Mutations at the interface of an antibody Fv with an HTH cro/C1-type protein

The starting design was an antibody Fv modelled against helices and loops of an HTH cro/C1-type domain-containing protein from Candidatus Peregrinibacteria.

Target sequence: MGILVKKVAKNLKELRKQRGITQEEAADLCEMEYKQYQRYESNTLKDMRLSSIEKLAKGFGIEPSDLFAA

Starting design: VH: EVQLVESGGGVVQPGGSLRLSCAASGFTISDDFMHWVRQAPGKGLEWVSVIDPSDGETYYADSVKGRFSISRDDSKNSLYLQMNSLRTEDTALYYCAKNTVYYLEDSGDFSDVMAVWGQGTTVTVSS VL: QSVLTQPPSASGTPGQRVTISCSGSSSNIGRNSVNWYQQLPGTAPKLLIYSNNNRPSGVPDRFSGSKSGTSASLAISGLQSEDEADYYCAAVGSGGAEVFGGGTKLTVL

Modelled complex:
């Protein structure tokens, strides 16, 4: 069950690095607290809410499905 | 049960070095933010350092930056604090602490907060 | 000198309500949630309030928290003698550093 969370963590890290921004700046972009965003990139959560997926996607200006892409 | 046990404290002269250990049980140490927090005698809490889950990026208080190094050994499920160039103001009880993820009721996502603490190990820097 | 400012002491009599303030800045409390810790004499800190106003399991509902702007407050209603302790506010600050208040020694008279 960790496969999807791992994909989200990897894709978030790549999206953030492509923009050349810090995790703190990405948290602001997604309207999240710093530690919350860091946890999503850490690949250590057992689960995520769909609303959180939507929030991350909105912040980066992408489709939610892009967070699960290979 | 989640448990943190610090060790390695002692008395050392200024300029010396000391390595603190924190043995973790009941969870995988690389899954959570792990911190060192210190408390000088009769004083308040002072955050020292954190190591991030998974990637292991490290952050330090300005007061210790360049002198202290946090690390973990996943095979031993243990956290370390290497303290170099010790000063008298580093004298304190040093705590190891672990974040816990609290999932919030439908108003939010989760909170990631320093929730589990050890009992501390004492460092005295004295000539 | 702590990054977050708390009164050094507070007091009350059993049954009364006491509040402890915590003042920060836009770089910490202004953008991040506040946690509160209780430290009984000779013991490690214990998480009392997380995410401004939530209680972990085992913390009585007479403890409550609030946040407004760059300030936070811990309230203890129905004050009891076992509430005599040091109380610390905390938040994440700039660059992901944790910051603590200087602590408030609560005396129950």
């Amino acid at each position: 069950m960790g496969i999807l969370v791992k994909k989200v963590a990897k894709n978030l890290k790549e999206l953030r690095k492509q923009r050349g921004i810090t995790q703190e700046e990405a948290a602001d972009l997604c309207e999240m607290e710093y530690k919350q965003y860091q946890r999503y990139e850490s690949n250590t959560l057992k689960d995520m809410r769909l609303s959180s997926i939507e929030k991350l996607a909105k912040g980066f200006g992408i489709e939610p499905s892009d967070l699960f892409a290979a | 049960e989640v448990q943190l046990v610090e060790s390695g404290g002692g008395v050392v002269q200024p300029g010396g070095s000391l390595r603190l250990s924190c043995a973790a049980s009941g969870f995988t140490i690389s899954d959570d933010f792990m911190h060192w927090v210190r408390q000088a005698p009769g004083k308040g809490l002072e955050w020292v350092s954190v190591i991030d889950p998974s990637d292991g990026e490290t952050y330090y208080a300005d007061s210790v930056k360049g002198r202290f190094s946090i690390s973990r050994d996943d095979s031993k499920n243990s956290l370390y604090l290497q303290m170099n160039s010790l000063r008298t103001e580093d004298t304190a009880l040093y705590y190891c602490a672990k974040n816990t993820v609290y999932y919030l009721e439908d108003s939010g996502d989760f909170s990631d907060v320093m929730a589990v603490w050890g009992q501390g190990t004492t460092v005295t820097v004295s000539s | 000198q702590s990054v977050l400012t708390q009164p050094p002491s507070a007091s009350g009599t059993p049954g009364q309500r006491v509040t402890i303030s915590c003042s920060g800045s836009s770089s910490n409390i202004g953008r991040n949630s506040v946690n509160w810790y209780q430290q009984l004499p000779g013991t490690a800190p214990k998480l009392l309030i997380y995410s401004n106003n939530n209680r972990p399991s085992g913390v009585p509902d007479r403890f409550s928290g609030s946040k407004s702007g760059t300030s936070a407050s811990l309230a203890i209603s129905g004050l009891q003698s076992e509430d005599e302790a040091d109380y610390y506010c905390a938040a994440v600050g700039s660059g992901g550093a944790e910051v603590f208040g200087g602590g408030t020694k609560l005396t129950v008279l």

Antibody residues carry VH or VL and are numbered sequentially along each chain; residues without a prefix are the target's. R39 was central, forming salt bridges with VH D32 and VH D112 and lying against VH F33, VH V101 and VH F110. The VH CDR3 loop also reached Y40, R49 and S52, while VL met E24, D28, E33 and K35. All structures and binding changes were computed, and none was checked by measurement. Each mutant was compared with its parent, the best design up to that point.

VL S94V changed a CDR3 serine that only grazed E24. Computed binding stayed about the same. Valine also made little contact, suggesting a peripheral position.

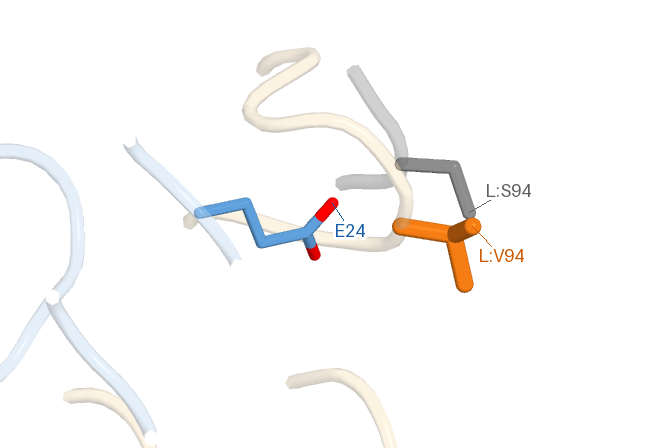
VL S94V beside E24, with the old side chain gray, the new one orange and target residues blue. Dashes in these pictures mark polar contacts in a single prediction; the discussion ignores those that don't recur across predictions.

VH D55T, VH F110Y and VH D112P together replaced the salt-bridge partner of K13, a ring lying against Q36, R39, Y40 and L45, and a salt-bridge partner of R39. The modelled interaction got weaker. Tyrosine hydrogen-bonded to D47 and proline rested against K35 and R39, but both salt bridges were gone. Their loss was a plausible cause, though no mutation was isolated.

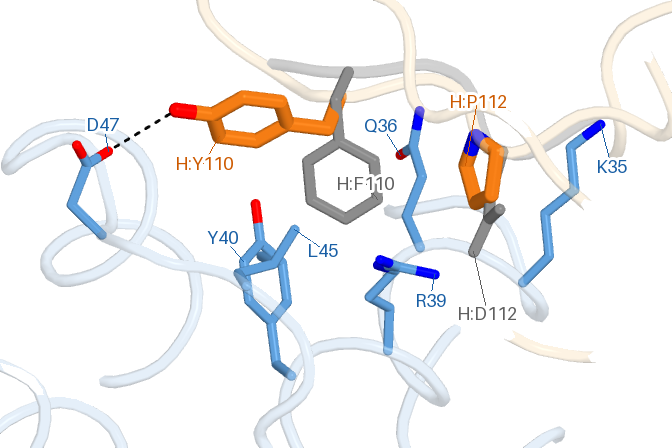
VH F110Y and VH D112P with K35, Q36, R39, Y40, L45 and D47.

VL E98W replaced a CDR3 glutamate in marginal contact with K35. It was predicted to be harmless but was not kept. Tryptophan packed against the lysine, apparently without net benefit.

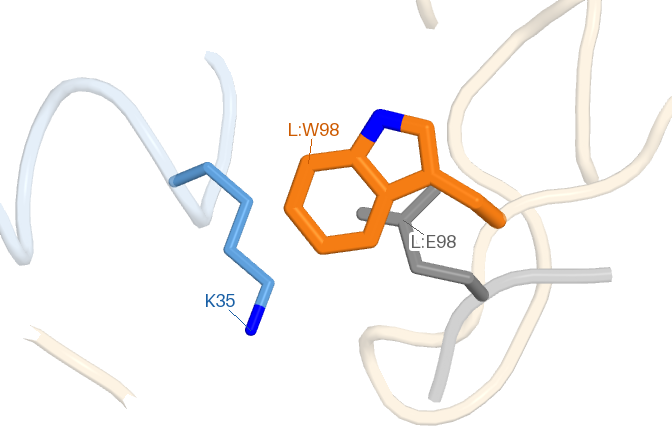
VL E98W beside K35.

VH S54A altered a CDR2 serine that hydrogen-bonded to the S42 backbone. Predicted binding was essentially unchanged. Alanine only brushed S42 and T44, so the hydrogen bond appeared dispensable.

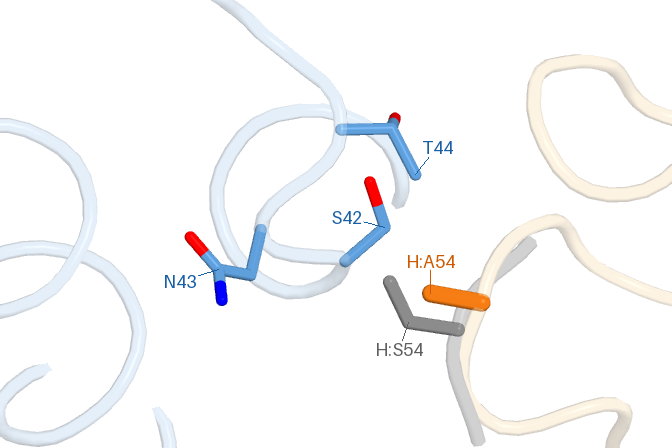
VH S54A with S42, N43 and T44.

VH D31N, VH P53H and VL S94Y were combined. In the parent, the aspartate's backbone bonded to R39, the proline lay against S42 and T44, and the serine grazed E24. This mutant was less likely to bind, by the model. It could not be placed reliably on the target, leaving the cause unresolved.

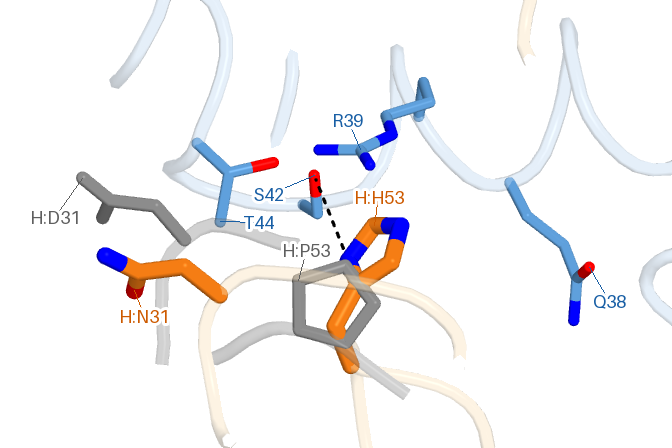
VH P53H and VH D31N with Q38, R39, S42 and T44.

VL G95V added a side chain to a CDR3 glycine lightly touching E24 and Y34. Computed binding went down. Valine engaged them no better, and despite some new VH contacts, VL R31 lost its salt bridge to E24 and VH P53 left S42. The branched residue may have disturbed the loop's shape.

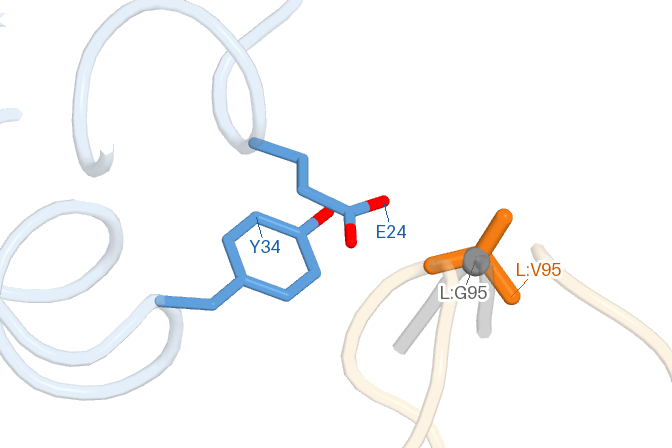
VL G95V with E24 and Y34.

VH D52I replaced a CDR2 aspartate hydrogen-bonded to Q38. The modelled interaction held about level. Isoleucine lay against Q38, and this packing perhaps offset the lost bond.

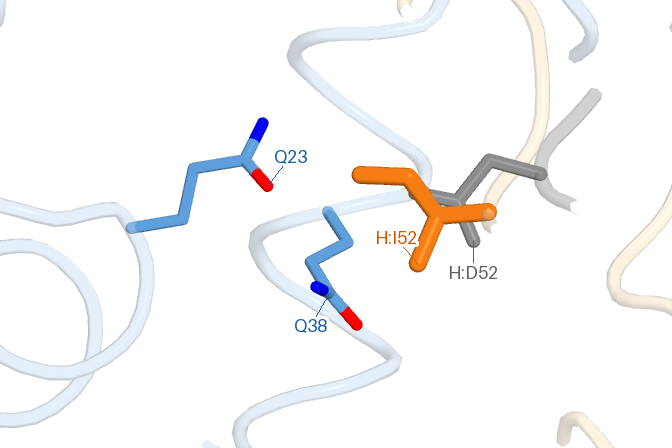
VH D52I with Q23 and Q38.

VH F33P, VH F110E and VL G96D changed both phenylalanines touching R39 and a glycine close to Y34. Neither a gain nor a loss was predicted. The Fv shifted: proline had no stable contact, glutamate formed a salt bridge with R39 and a hydrogen bond with Y40, and aspartate met Y34. New polar contacts may have compensated for the lost aromatic packing.

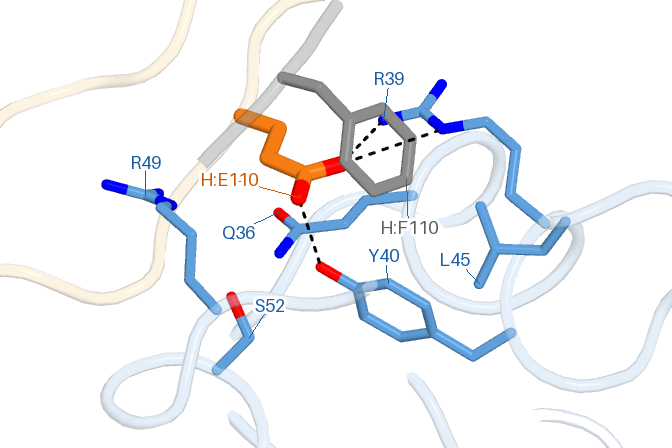
VH F110E with Q36, R39, Y40, L45, R49 and S52.

VH D112Q and VL R31N neutralized an aspartate paired with R39 and an arginine paired with E24 and D28. The result was a predicted loss. No reliable binding arrangement emerged; reduced charge complementarity was a likely reason, but the two effects could not be separated.

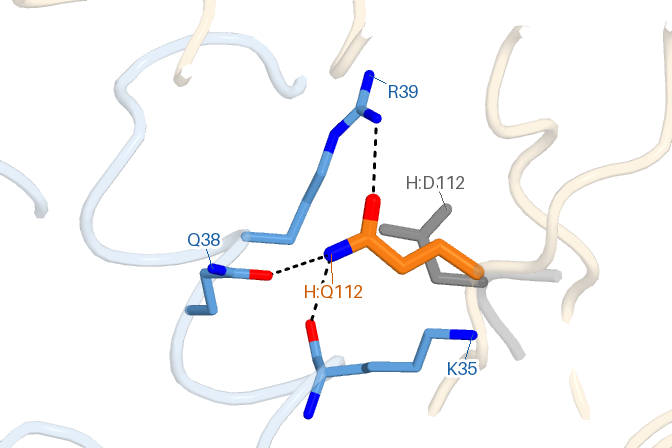
VH D112Q with K35, Q38 and R39.

VH S54H and VH D112E changed the residues bonded to the S42 backbone and to R39, respectively. The pair was predicted to be harmful. The complex was too uncertain for its contacts to explain why.

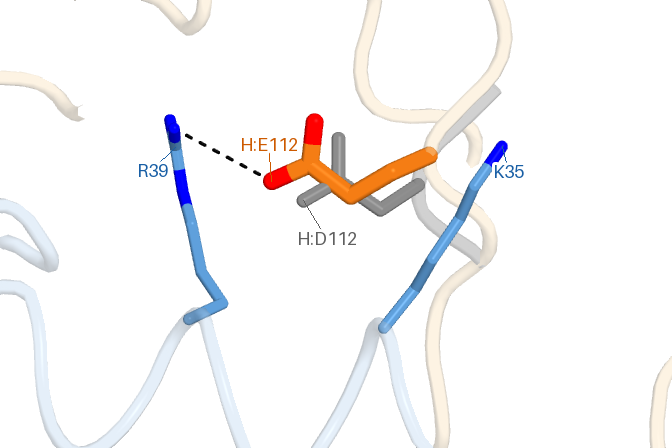
VH D112E with K35 and R39.

VH D112E alone lengthened the acid paired with R39. Computed binding fell. Glutamate kept the salt bridge and touched K35, but VH V101 lost contact with R39. Side-chain length therefore seemed to matter here, which could also account for the preceding result.

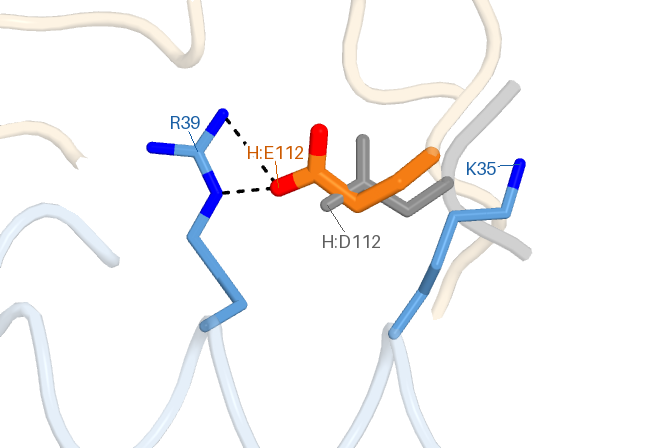
The single mutation VH D112E with K35 and R39.

VH N99D and VH S107D changed a CDR3 asparagine that grazed R39 and a serine with no persistent target contact. The modelled interaction got stronger, and this mutant replaced the starting design as parent. VH D99 formed a salt bridge with K35, while VH D107 lightly touched R49. Added negative charge probably suited this basic surface, although neither mutation was tested alone.

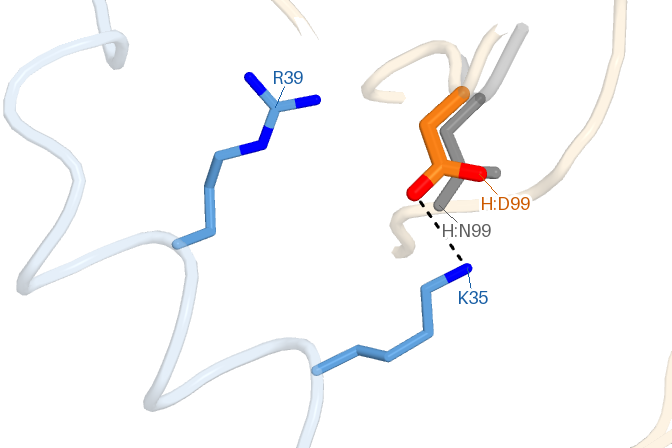
VH N99D with K35 and R39.

VH D109E extended a CDR3 aspartate that, in this parent, hydrogen-bonded to Y40 and S52 and formed a salt bridge with R49. Computed binding went up, and the mutation was carried forward. Glutamate kept both hydrogen bonds, lay along M48 and R49, and bonded to the R49 backbone in place of the salt bridge. The extra methylene apparently gave a better fit. Elsewhere, VL N32 gained a bond to the Y34 backbone.

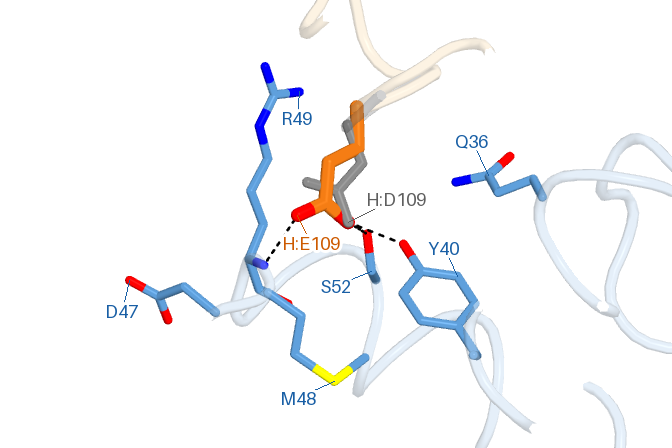
VH D109E with Q36, Y40, D47, M48, R49 and S52.

VL V92F enlarged a CDR3 valine resting against Y34 and K35. By the model, the mutant was less likely to bind. Phenylalanine touched the same residues, but VL R31 lost its packing with E24 and VL N32 its bond to Y34, suggesting that the ring displaced VL CDR1.

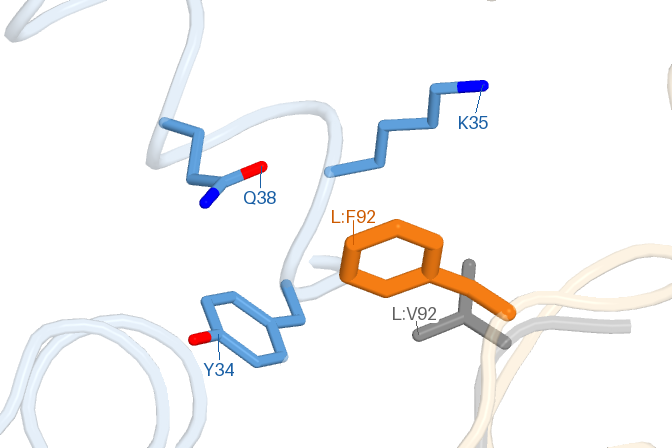
VL V92F with Y34, K35 and Q38.

VH E109L put a hydrophobic residue in place of the glutamate bonded to Y40, S52 and the R49 backbone. The predicted loss was large. Leucine packed only against Q36, and backbone bonds from VH L104 and VH D106 to R49, and from VH G108 to Q36, disappeared. The carboxylate had probably anchored much of the loop.

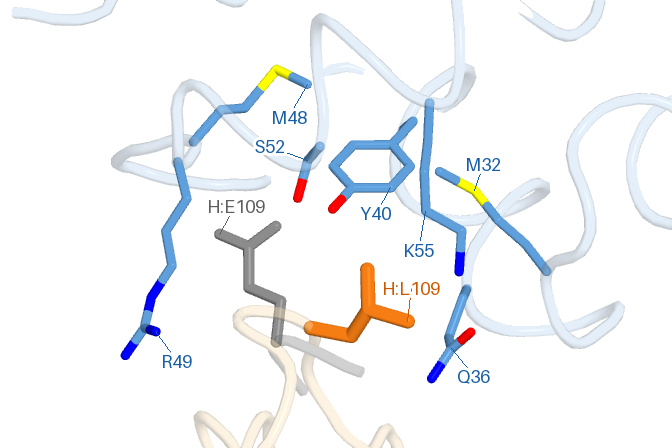
VH E109L with M32, Q36, Y40, M48, R49, S52 and K55.

VH V113T, VL N32D and VL V92F changed a valine grazing K35, the asparagine bonded to the Y34 backbone, and the valine against Y34 and K35. The combination gave a predicted gain and became the parent. Threonine still made little contact and phenylalanine retained the packing, while VL D32 bonded to the backbones of both Y34 and K35 despite the nearby like charge of E33. VH D99 switched from K35 to R39, which lost its bonds to VH D31 and VH D32. Since VL V92F alone had lowered computed binding, its companions may have accommodated or outweighed it.

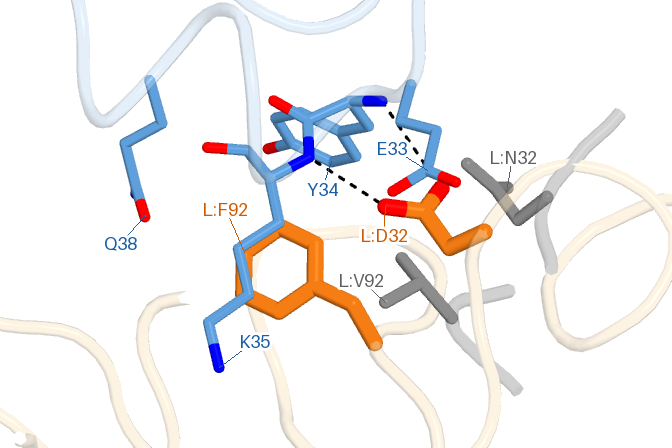
VL N32D and VL V92F with E33, Y34, K35 and Q38.

VH G108A and VH S111D altered a CDR3 glycine whose backbone bonded to Q36 and a serine without a stable target contact. Computed binding hardly moved, and the parent was retained. Alanine preserved the bond, and aspartate formed a salt bridge with K35. That lysine already paired with VL E98 in the parent, so another acid perhaps added little.

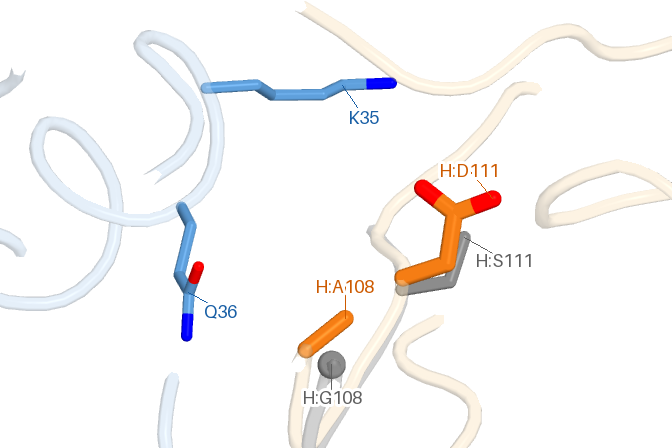
VH G108A and VH S111D with K35 and Q36.

The best design carried VH N99D, VH S107D, VH D109E, VH V113T, VL N32D and VL V92F. By the model, it was far more likely to bind than the starting design, and its interface was predicted with confidence.

Final design: VH: EVQLVESGGGVVQPGGSLRLSCAASGFTISDDFMHWVRQAPGKGLEWVSVIDPSDGETYYADSVKGRFSISRDDSKNSLYLQMNSLRTEDTALYYCAKDTVYYLEDDGEFSDTMAVWGQGTTVTVSS VL: QSVLTQPPSASGTPGQRVTISCSGSSSNIGRDSVNWYQQLPGTAPKLLIYSNNNRPSGVPDRFSGSKSGTSASLAISGLQSEDEADYYCAAFGSGGAEVFGGGTKLTVL

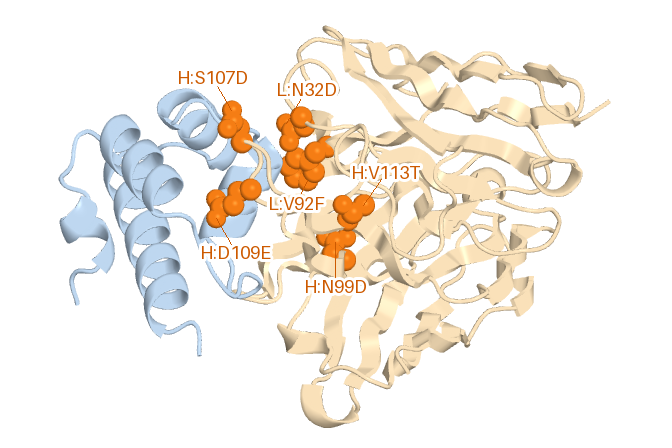
The final complex, with the target pale blue, the Fv pale orange and side chains differing from the start as orange spheres.

Overall, the predictions favored an acidic VH CDR3 facing K35, R39 and R49, with each acid of the appropriate length. The clearest preferences were glutamate at VH 109, bonding to Y40, S52 and the R49 backbone, and aspartate at VH 112, pairing with R39. Aspartates at VH 99, VH 107 and VL 32 were favored as parts of combinations. Phenylalanines at VH 33 and VH 110 supplied packing around R39, although a shifted arrangement did about as well without them. The predictions argued against leucine at VH 109, a longer acid at VH 112, valine at VL 95, phenylalanine at VL 92 on its own, and combinations that removed the charge at VH 112 along with that at VH 55 or VL 31.